The starting design was a helical minibinder of 90 residues that sat with its first two helices against the Glr2921 protein from Gloeobacterales.

Target sequence: MLQALAEHRERENNSRLPLSGRLPDEVQALPFWRETLAGKLTARLGAPFWQVHRPQKNERCLYISCGPSFLTDPWVEWGALFWGTDLDGAMVRAVRARAPQLNSKLFKDLQEAPPHDLDRYPEGQFDLVIAAGFSPFMPLAYSEAVIAAVRRVLKVGGGLLWEVADPDSSWFEDWSIGQIYLGLEVVAVPLADWKRALAAVGPIQAENSGELLHTFLVERA

Starting binder sequence: SPGIVRRIKGTMARVFDRMAQKIQDTDPADHKKINEIVQRFIKYVQLFKKHARDLRKAGKVTEDERDEIIAFLYGLRARIIAKGREKKQQ

Here is the predicted structure of the unmutated complex.
Amino acid sequence: MLQALAEHRERENNSRLPLSGRLPDEVQALPFWRETLAGKLTARLGAPFWQVHRPQKNERCLYISCGPSFLTDPWVEWGALFWGTDLDGAMVRAVRARAPQLNSKLFKDLQEAPPHDLDRYPEGQFDLVIAAGFSPFMPLAYSEAVIAAVRRVLKVGGGLLWEVADPDSSWFEDWSIGQIYLGLEVVAVPLADWKRALAAVGPIQAENSGELLHTFLVERA
Amino acid sequence: SPGIVRRIKGTMARVFDRMAQKIQDTDPADHKKINEIVQRFIKYVQLFKKHARDLRKAGKVTEDERDEIIAFLYGLRARIIAKGREKKQQ
């Protein structure tokens, strides 16, 4: 499953390898995939994490499965300190080569690592952790292991932004069949079960639902 | 190619399992919801039947491989229809 997740991250991060050649034409004609391949839907699927909680100046932020976020999101405007992980090694190397040139004070680190591997960070290091891009494709037990690792590295009173796919979304089945065809396992976890899993970190402070994706803001107790 | 046959059958088997579970979790009295789930799965069966035929036309599967895929899809279609009927009778 981690190998399939790594391949998924490579597809999501690489704009030069379009999905059209990898999905059946009939799947591409489904409303979800038609609009995604036309470039219209990704921003509508879920609010950006900063609409739920905006990183603040000098906050120490860890972004799990971050992709090229330091280059593509307004980290420099926020003035927040960036640490990241992603399974896409080529993207990690490309971003590491460019990000210090953009702002070496704010760009602290980016590692090729699976979401659960946070042992390199000391306890309580981060004010904010952002986690997205993996939870629909891993068993709930794996996500619970990631949540436990996040709790350790997140300071008491710090925030966790946790993004999931909502199985009650009208887009869910069309999205899911394409992802399964691409070699992913898709795990349909109800939002109530996510709330129970996230209780291991602390109380939910805010939520936001897009057309497919749902983001929780959790405060570490 | 046996790889393509396995991918299509594996995909539709996993989609079947999830949508069959969705029927099981639906209120037996909610016939509209049960019928919508069944019809959506039948739509996916139709999509992959066409895909199997296109693969044959492109020479990417044999006639036997195409027919194996279509028979498997008809089996899943029959099963989802039966699950919908059974649920509505609870």
């Amino acid at each position: 499953m981690l190998q399939a997740l790594a391949e998924h991250r490579e597809r999501e991060n690489n704009s030069r390898l379009p999905l059209s050649g990898r999905l059946p034409d009939e799947v591409q004609a489904l409303p979800f995939w038609r609009e995604t391949l036309a470039g219209k839907l990704t921003a509508r699927l879920g609010a950006p994490f900063w609409q739920v909680h905006r990183p603040q100046k000098n906050e120490r932020c860890l972004y799990i499965s971050c992709g090229p976020s330091f280059l593509t999101d307004p980290w420099v405007e926020w003035g927040a300190l960036f640490w990241g992980t992603d399974l896409d090694g080529a993207m990690v190397r490309a971003v590491r080569a460019r990000a210090p040139q953009l702002n070496s004070k704010l760009f602290k680190d980016l590692q090729e690592a699976p979401p659960h591997d946070l042992d390199r960070y000391p306890e309580g290091q981060f004010d904010l952790v952002i986690a997205a891009g993996f939870s629909p494709f891993m068993p709930l037990a794996y996500s619970e292991a990631v949540i436990a690792a996040v709790r350790r590295v997140l300071k008491v009173g710090g925030g966790l932004l946790w993004e999931v796919a909502d199985p009650d979304s009208s887009w869910f089945e069309d999205w899911s069949i394409g992802q399964i065809y691409l070699g992913l396992e898709v795990v349909a976890v109800p939002l109530a079960d996510w709330k129970r899993a996230l209780a291991a970190v602390g109380p939910i402070q805010a939520e936001n639902s897009g057309e497919l994706l749902h983001t929780f803001l959790v405060e570490r107790a | 190619s046996p790889g393509i046959v396995r991918r299509i059958k594996g995909t539709m088997a996993r989609v079947f399992d999830r949508m069959a579970q969705k029927i099981q979790d639906t209120d037996p009295a909610d016939h509209k919801k049960i019928n919508e789930i069944v019809q959506r799965f039948i739509k996916y069966v139709q999509l992959f039947k066409k895909h199997a035929r296109d693969l044959r036309k492109a020479g990417k599967v044999t006639e036997d491989e195409r027919d194996e895929i279509i028979a498997f899809l008809y089996g899943l279609r029959a099963r989802i229809i039966a699950k919908g009927r059974e649920k509505k009778q609870q």

All structures and outcomes here were computed, and none was checked by experiment.

On binder helix 1, Arg7, Thr11, Arg14 and Val15 lay along the target's Ile177, Ile180 and Tyr181, while Arg18 and Lys22 formed salt bridges with its Glu173. On helix 2, Tyr44, Leu47 and Phe48 covered a largely hydrophobic surface, and Lys50 paired with target Glu26. This design was the initial baseline, meaning the best so far, on which mutations were made and judged.

## Design 1: Leu47Ile and Lys50Ile

In terms of predicted binding, Leu47Ile with Lys50Ile was a large step backward from the baseline. Ile47 kept the leucine's contacts with target Glu26 and Leu30, but Ile50 only grazed Glu26, and the binder shifted. The lost salt bridge was a plausible cause, though the mutations were not separated.

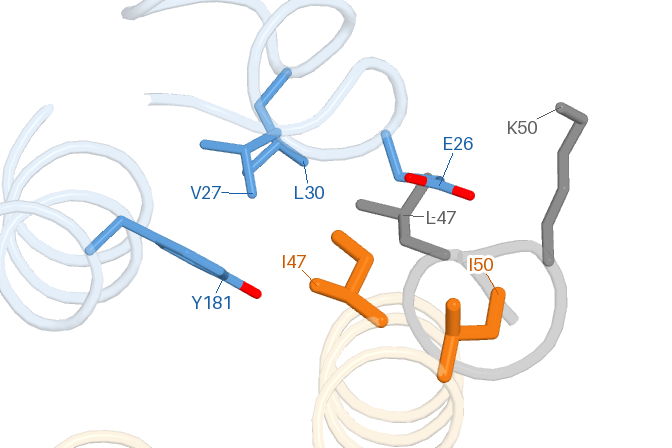
Leu47Ile and Lys50Ile (old side chains gray, new ones orange) with target Glu26, Val27, Leu30 and Tyr181 (blue). Dashes in these pictures mark polar contacts in a single prediction; some don't hold up in repeat predictions, and the text doesn't count them.

## Design 2: Val15Ile and Lys50Leu

With Val15Ile and Lys50Leu, the modelled complex seemed far more loosely bound. In a shifted pose, Ile15 reached target Glu173 as well as Ile177, but Leu50 found no lasting partner. Again, a hydrocarbon could not supply the charge that had complemented target Glu26.

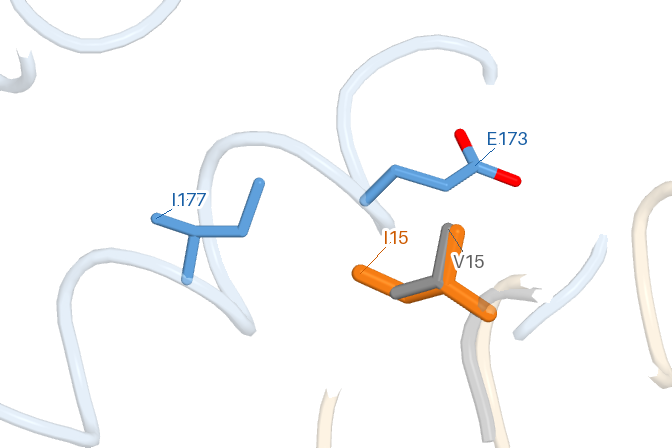
Val15Ile near target Glu173 and Ile177, with the old binder superposed on the new pose.

## Design 3: Arg18Glu

Arg18Glu was predicted to leave the binder less able to bind. Arginine had paired with target Glu173 and hydrogen-bonded to Ser176. Glutamate lost both interactions and put a negative charge beside Glu173, so repulsion probably contributed. The pose also moved.

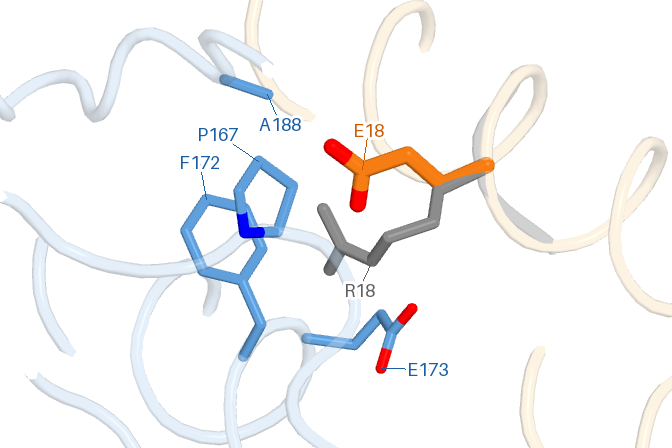
Arg18Glu near target Pro167, Phe172, Glu173 and Ala188, with the old binder superposed on the new pose.

## Design 4: Tyr44Ile

When it came to Tyr44Ile, computed binding got much worse. The tyrosine had rested against target Leu30, Glu173 and Ile177 while hydrogen-bonding to the side chain and backbone of Asp174. Isoleucine lacks both that reach and the hydroxyl, but the pose was too uncertain to assign new contacts.

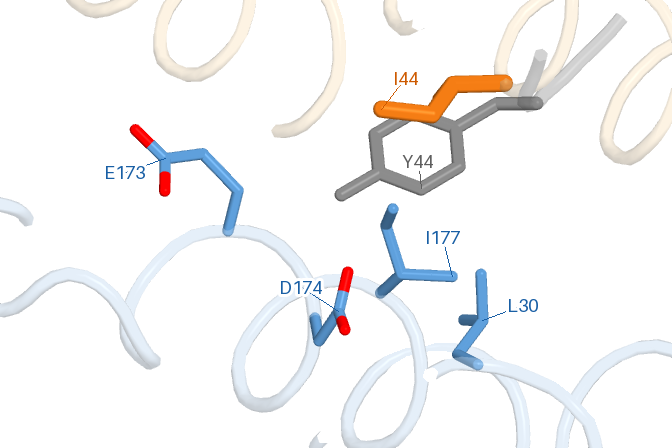
Tyr44Ile with target Leu30, Glu173, Asp174 and Ile177.

## Design 5: Tyr44Leu

Tyr44Leu was a major predicted setback from the baseline. Leucine only brushed target Leu30 and Ile177, the hydrogen bonds to Asp174 disappeared, and the binder moved. Hydrophobic character alone was apparently insufficient here.

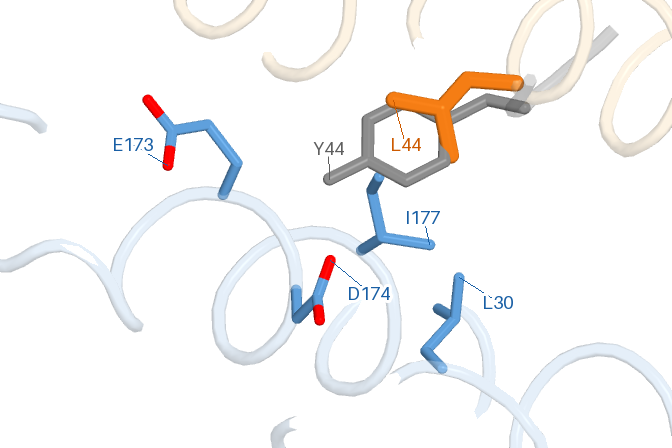
Tyr44Leu with target Leu30, Glu173, Asp174 and Ile177.

## Design 6: Arg14Met and Tyr44His

With Arg14Met and Tyr44His, the complex looked much more weakly bound in the model. As the pose shifted, position 14 left target Ile180 for Phe172, Val186 and Ala188. His44 still hydrogen-bonded to target Asp174 and touched Ile177, but lost Leu30 and Glu173. The smaller ring may have filled the site poorly, although Met14 could have shared the blame.

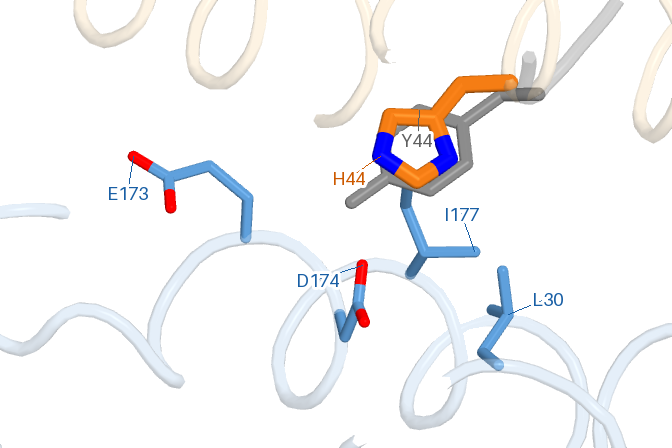
Tyr44His with target Leu30, Glu173, Asp174 and Ile177.

## Design 7: Arg14Ser and Tyr44Lys

The variant carrying Arg14Ser and Tyr44Lys was expected to be far less able to bind. No reliable pose emerged. Serine shortened a side chain that had leaned on target Ile180, and lysine replaced the well-packed ring with a flexible, charged chain; either could have hurt.

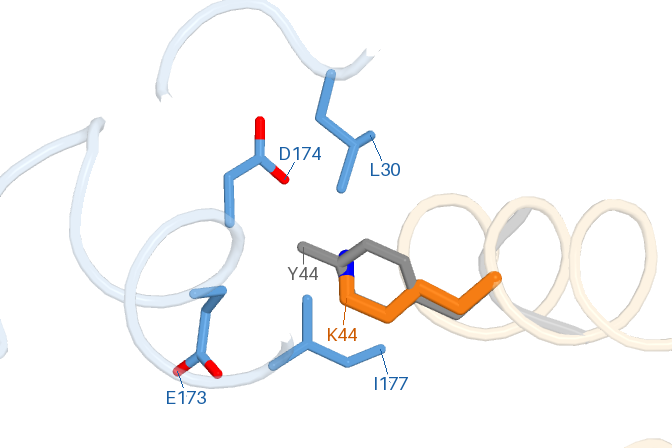
Tyr44Lys near target Leu30, Glu173, Asp174 and Ile177, with the variant placed in the baseline's pose.

## Design 8: Lys22Asn

As for Lys22Asn, predicted binding got better, and this design became the baseline. Asn22 gave up the salt bridge to target Glu173 and made no stable contact, so local chemistry did not explain the gain.

The binder resettled, bringing Arg7 against target Glu185, and Arg14 to target Ala188 and the backbone of Val186. Binder Arg7 and Thr11 left target Tyr181, but they had also done so in several poorer designs, so that move alone was no guide.

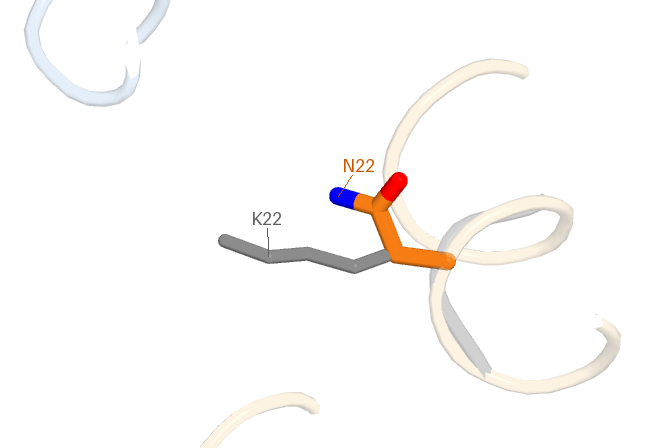
Lys22Asn, with the old binder superposed on the new pose and no target residue near enough to draw.

## Design 9: Tyr44Val

In computed binding, Tyr44Val fell far behind the new baseline. There, Tyr44 had still contacted target Leu30, Glu173 and Ile177 and hydrogen-bonded to Asp174. Valine was presumably too short to span that site, and the binder could not be placed with confidence.

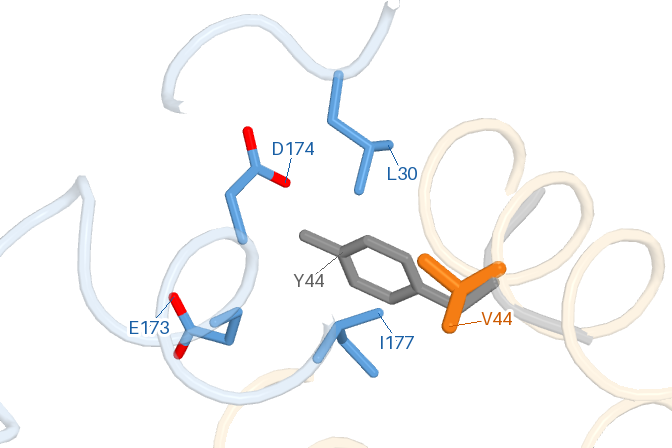
Tyr44Val near target Leu30, Glu173, Asp174 and Ile177, with the variant placed in the baseline's pose.

## Design 10: Arg40Asn and Tyr44Phe

With Arg40Asn and Tyr44Phe, the predicted complex seemed far looser, and its pose was uncertain. Arg40 had hydrogen-bonded to the backbone of target Ser170. Phe44 retained the ring but lacked the hydroxyl for target Asp174, hinting that this group mattered, though the accompanying mutation prevented a clean assignment.

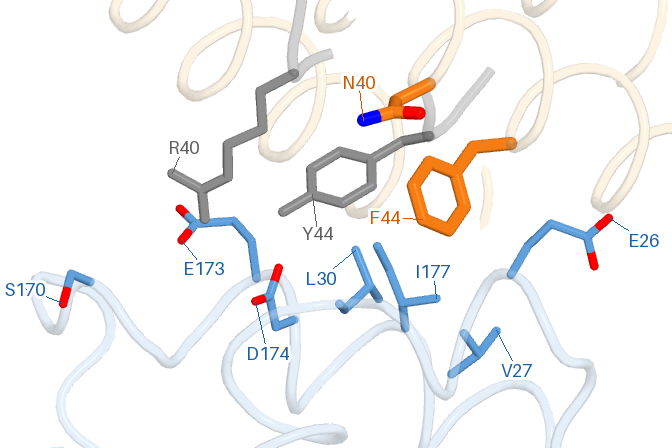
Tyr44Phe and Arg40Asn with target residues including Leu30, Ser170, Glu173, Asp174 and Ile177.

## Design 11: Arg14Phe and Arg40Tyr

Arg14Phe with Arg40Tyr was predicted to leave the binder about as able to bind, and the baseline stood. Phe14 traded hydrogen bonds to target Ser176 and Val186 for packing against Phe172, while keeping Ala188. Tyr40 left target Ser170 to lie against Pro31 and Asp174, hydrogen-bonding to the latter. Gains and losses may have cancelled.

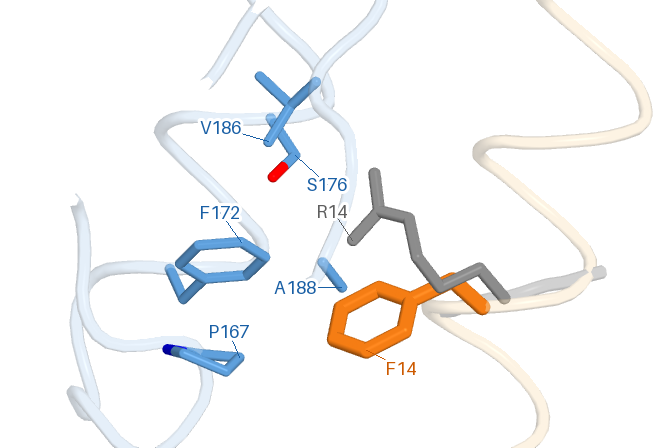
Arg14Phe with target Pro167, Phe172, Ser176, Val186 and Ala188.

## Design 12: Phe48Ile and Arg85Glu

For Phe48Ile with Arg85Glu, modelled binding improved, and both were carried into the baseline. Ile48 kept target Ile180 and Tyr181 but lost Ile177. Binder Ile8 now reached target Ile180, and Arg7 met target Ala4 and the backbone of Gly183. Binder Asp54 no longer sat near the like charge of target Glu26, while Lys50 lost its packing there but kept the salt bridge.

The smaller residue at 48 may have let helix 1 settle closer. Position 85, on helix 3, made no lasting target contact before or after, but its contribution was not isolated.

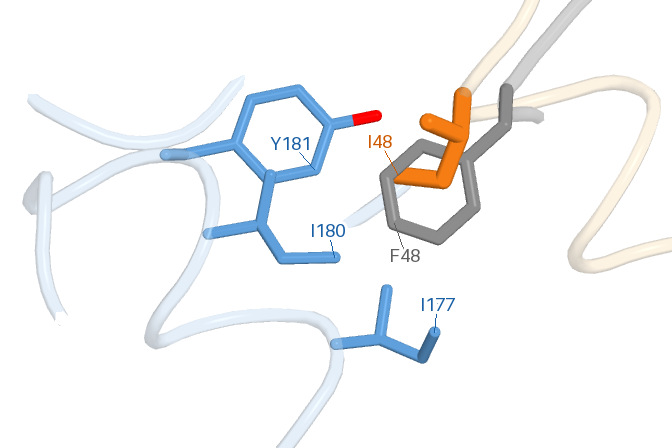
Phe48Ile with target Ile177, Ile180 and Tyr181.

## Design 13: Asn22Lys

In predicted binding, Asn22Lys was neither a gain nor a loss, so Asn22 stayed. Lysine restored the salt bridge to target Glu173, while binder Ile48 gained target Ile177 and Arg18 lost its packing against target Asp168. Asparagine's earlier advantage apparently depended on the surrounding sequence or pose.

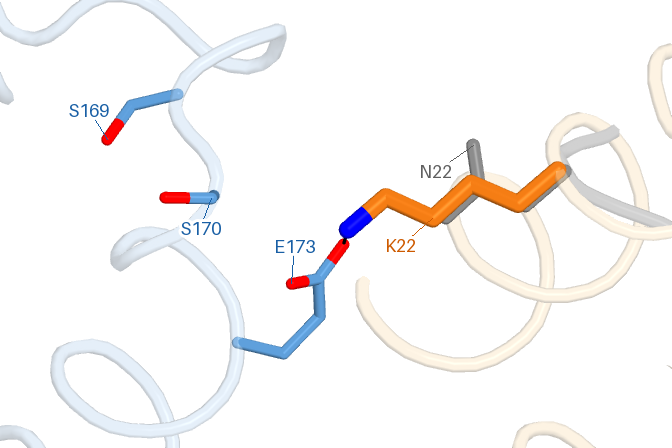
Asn22Lys with target Ser169, Ser170 and Glu173.

## Design 14: Leu47Gln

With Leu47Gln, the computed complex seemed more loosely bound. Glutamine kept contact with target Glu26 and Tyr181 and added a hydrogen bond to the Glu26 backbone, but lost Leu30. The polar bond probably did not repay the lost hydrophobic packing.

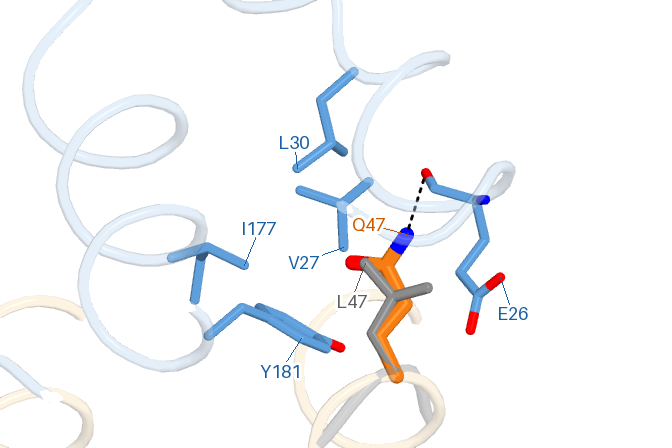
Leu47Gln with target Glu26, Val27, Leu30, Ile177 and Tyr181.

## Design 15: Leu47Ile and Lys50Arg

The variant with Leu47Ile and Lys50Arg was expected to bind about as well as the baseline, which was retained. Ile47 packed against target Glu26, Leu30 and Tyr181, and Arg50 preserved the Glu26 salt bridge. This suggested that design 1 had suffered mainly from losing that positive charge, although the baselines differed.

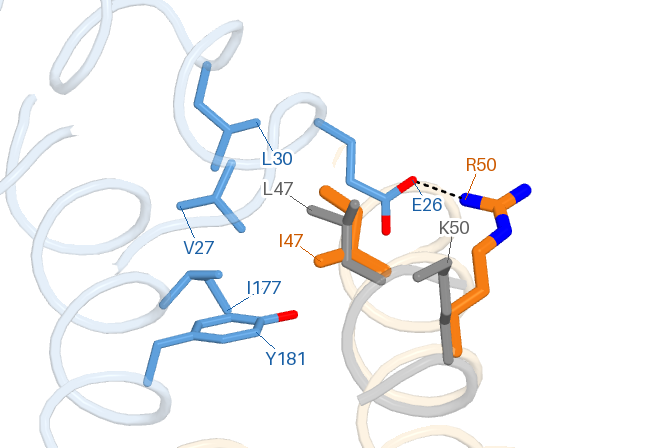
Leu47Ile and Lys50Arg with target Glu26, Val27, Leu30, Ile177 and Tyr181.

## Design 16: Arg18Trp

When it came to Arg18Trp, predicted binding got worse. Tryptophan kept the contacts with target Pro167, still packed against Asp168 and added Pro190, but lost Phe172 and the Asp168 salt bridge. Binder Arg14 also lost its hydrogen bond to target Val186. As with Arg18Glu, removing a positive charge from this acidic neighborhood seemed costly.

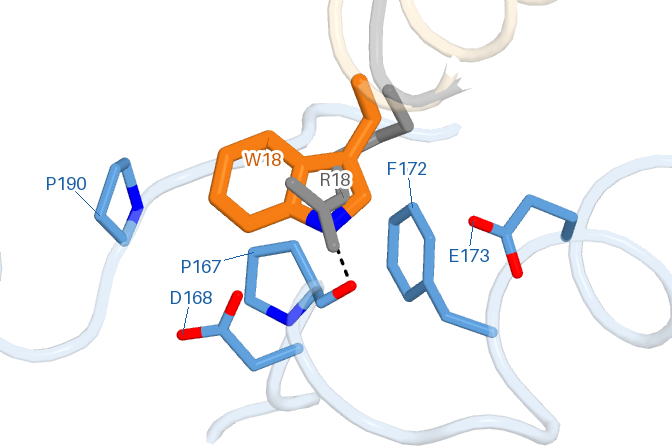
Arg18Trp with target Pro167, Asp168, Phe172, Glu173 and Pro190.

## The overall best and what the target favored

Design 12, carrying Lys22Asn, Phe48Ile and Arg85Glu, ranked best. Its interface was confidently modelled, and it was predicted to bind far better than the start.

Final binder sequence: SPGIVRRIKGTMARVFDRMAQNIQDTDPADHKKINEIVQRFIKYVQLIKKHARDLRKAGKVTEDERDEIIAFLYGLRARIIAKGEEKKQQ

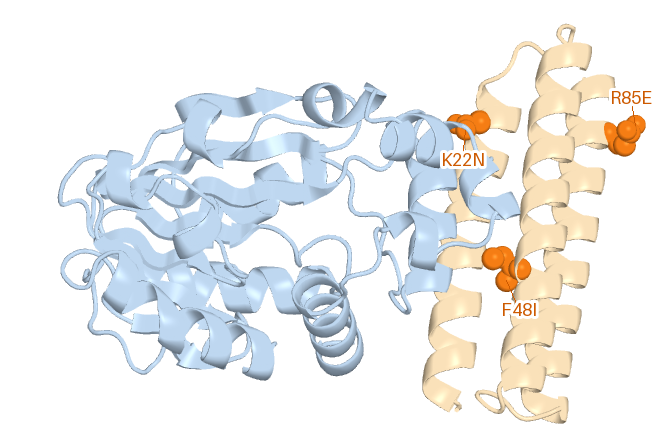
The final complex, with the target pale blue, the binder pale orange and side chains that differ from the start as orange spheres.

Above all, the predictions favored tyrosine at binder position 44, packed against target Leu30, Glu173 and Ile177 and hydrogen-bonded to Asp174. Every design replacing it fared far worse. They also favored positive charges facing the target's acids: Arg18 near Asp168, and lysine or arginine at 50 opposite Glu26.

Branched hydrophobic residues suited the surface between, with leucine or isoleucine at 47 over target Leu30 and, less certainly, isoleucine at 48 over target Ile180 and Tyr181. Binder Ile8, Thr11 and Met12 also covered target Ile180 but were never varied, while positions 14, 22 and 40 tolerated some change. The predictions argued against replacing Tyr44, placing a polar residue such as glutamine at 47, or giving up the positive charge at 18 or 50.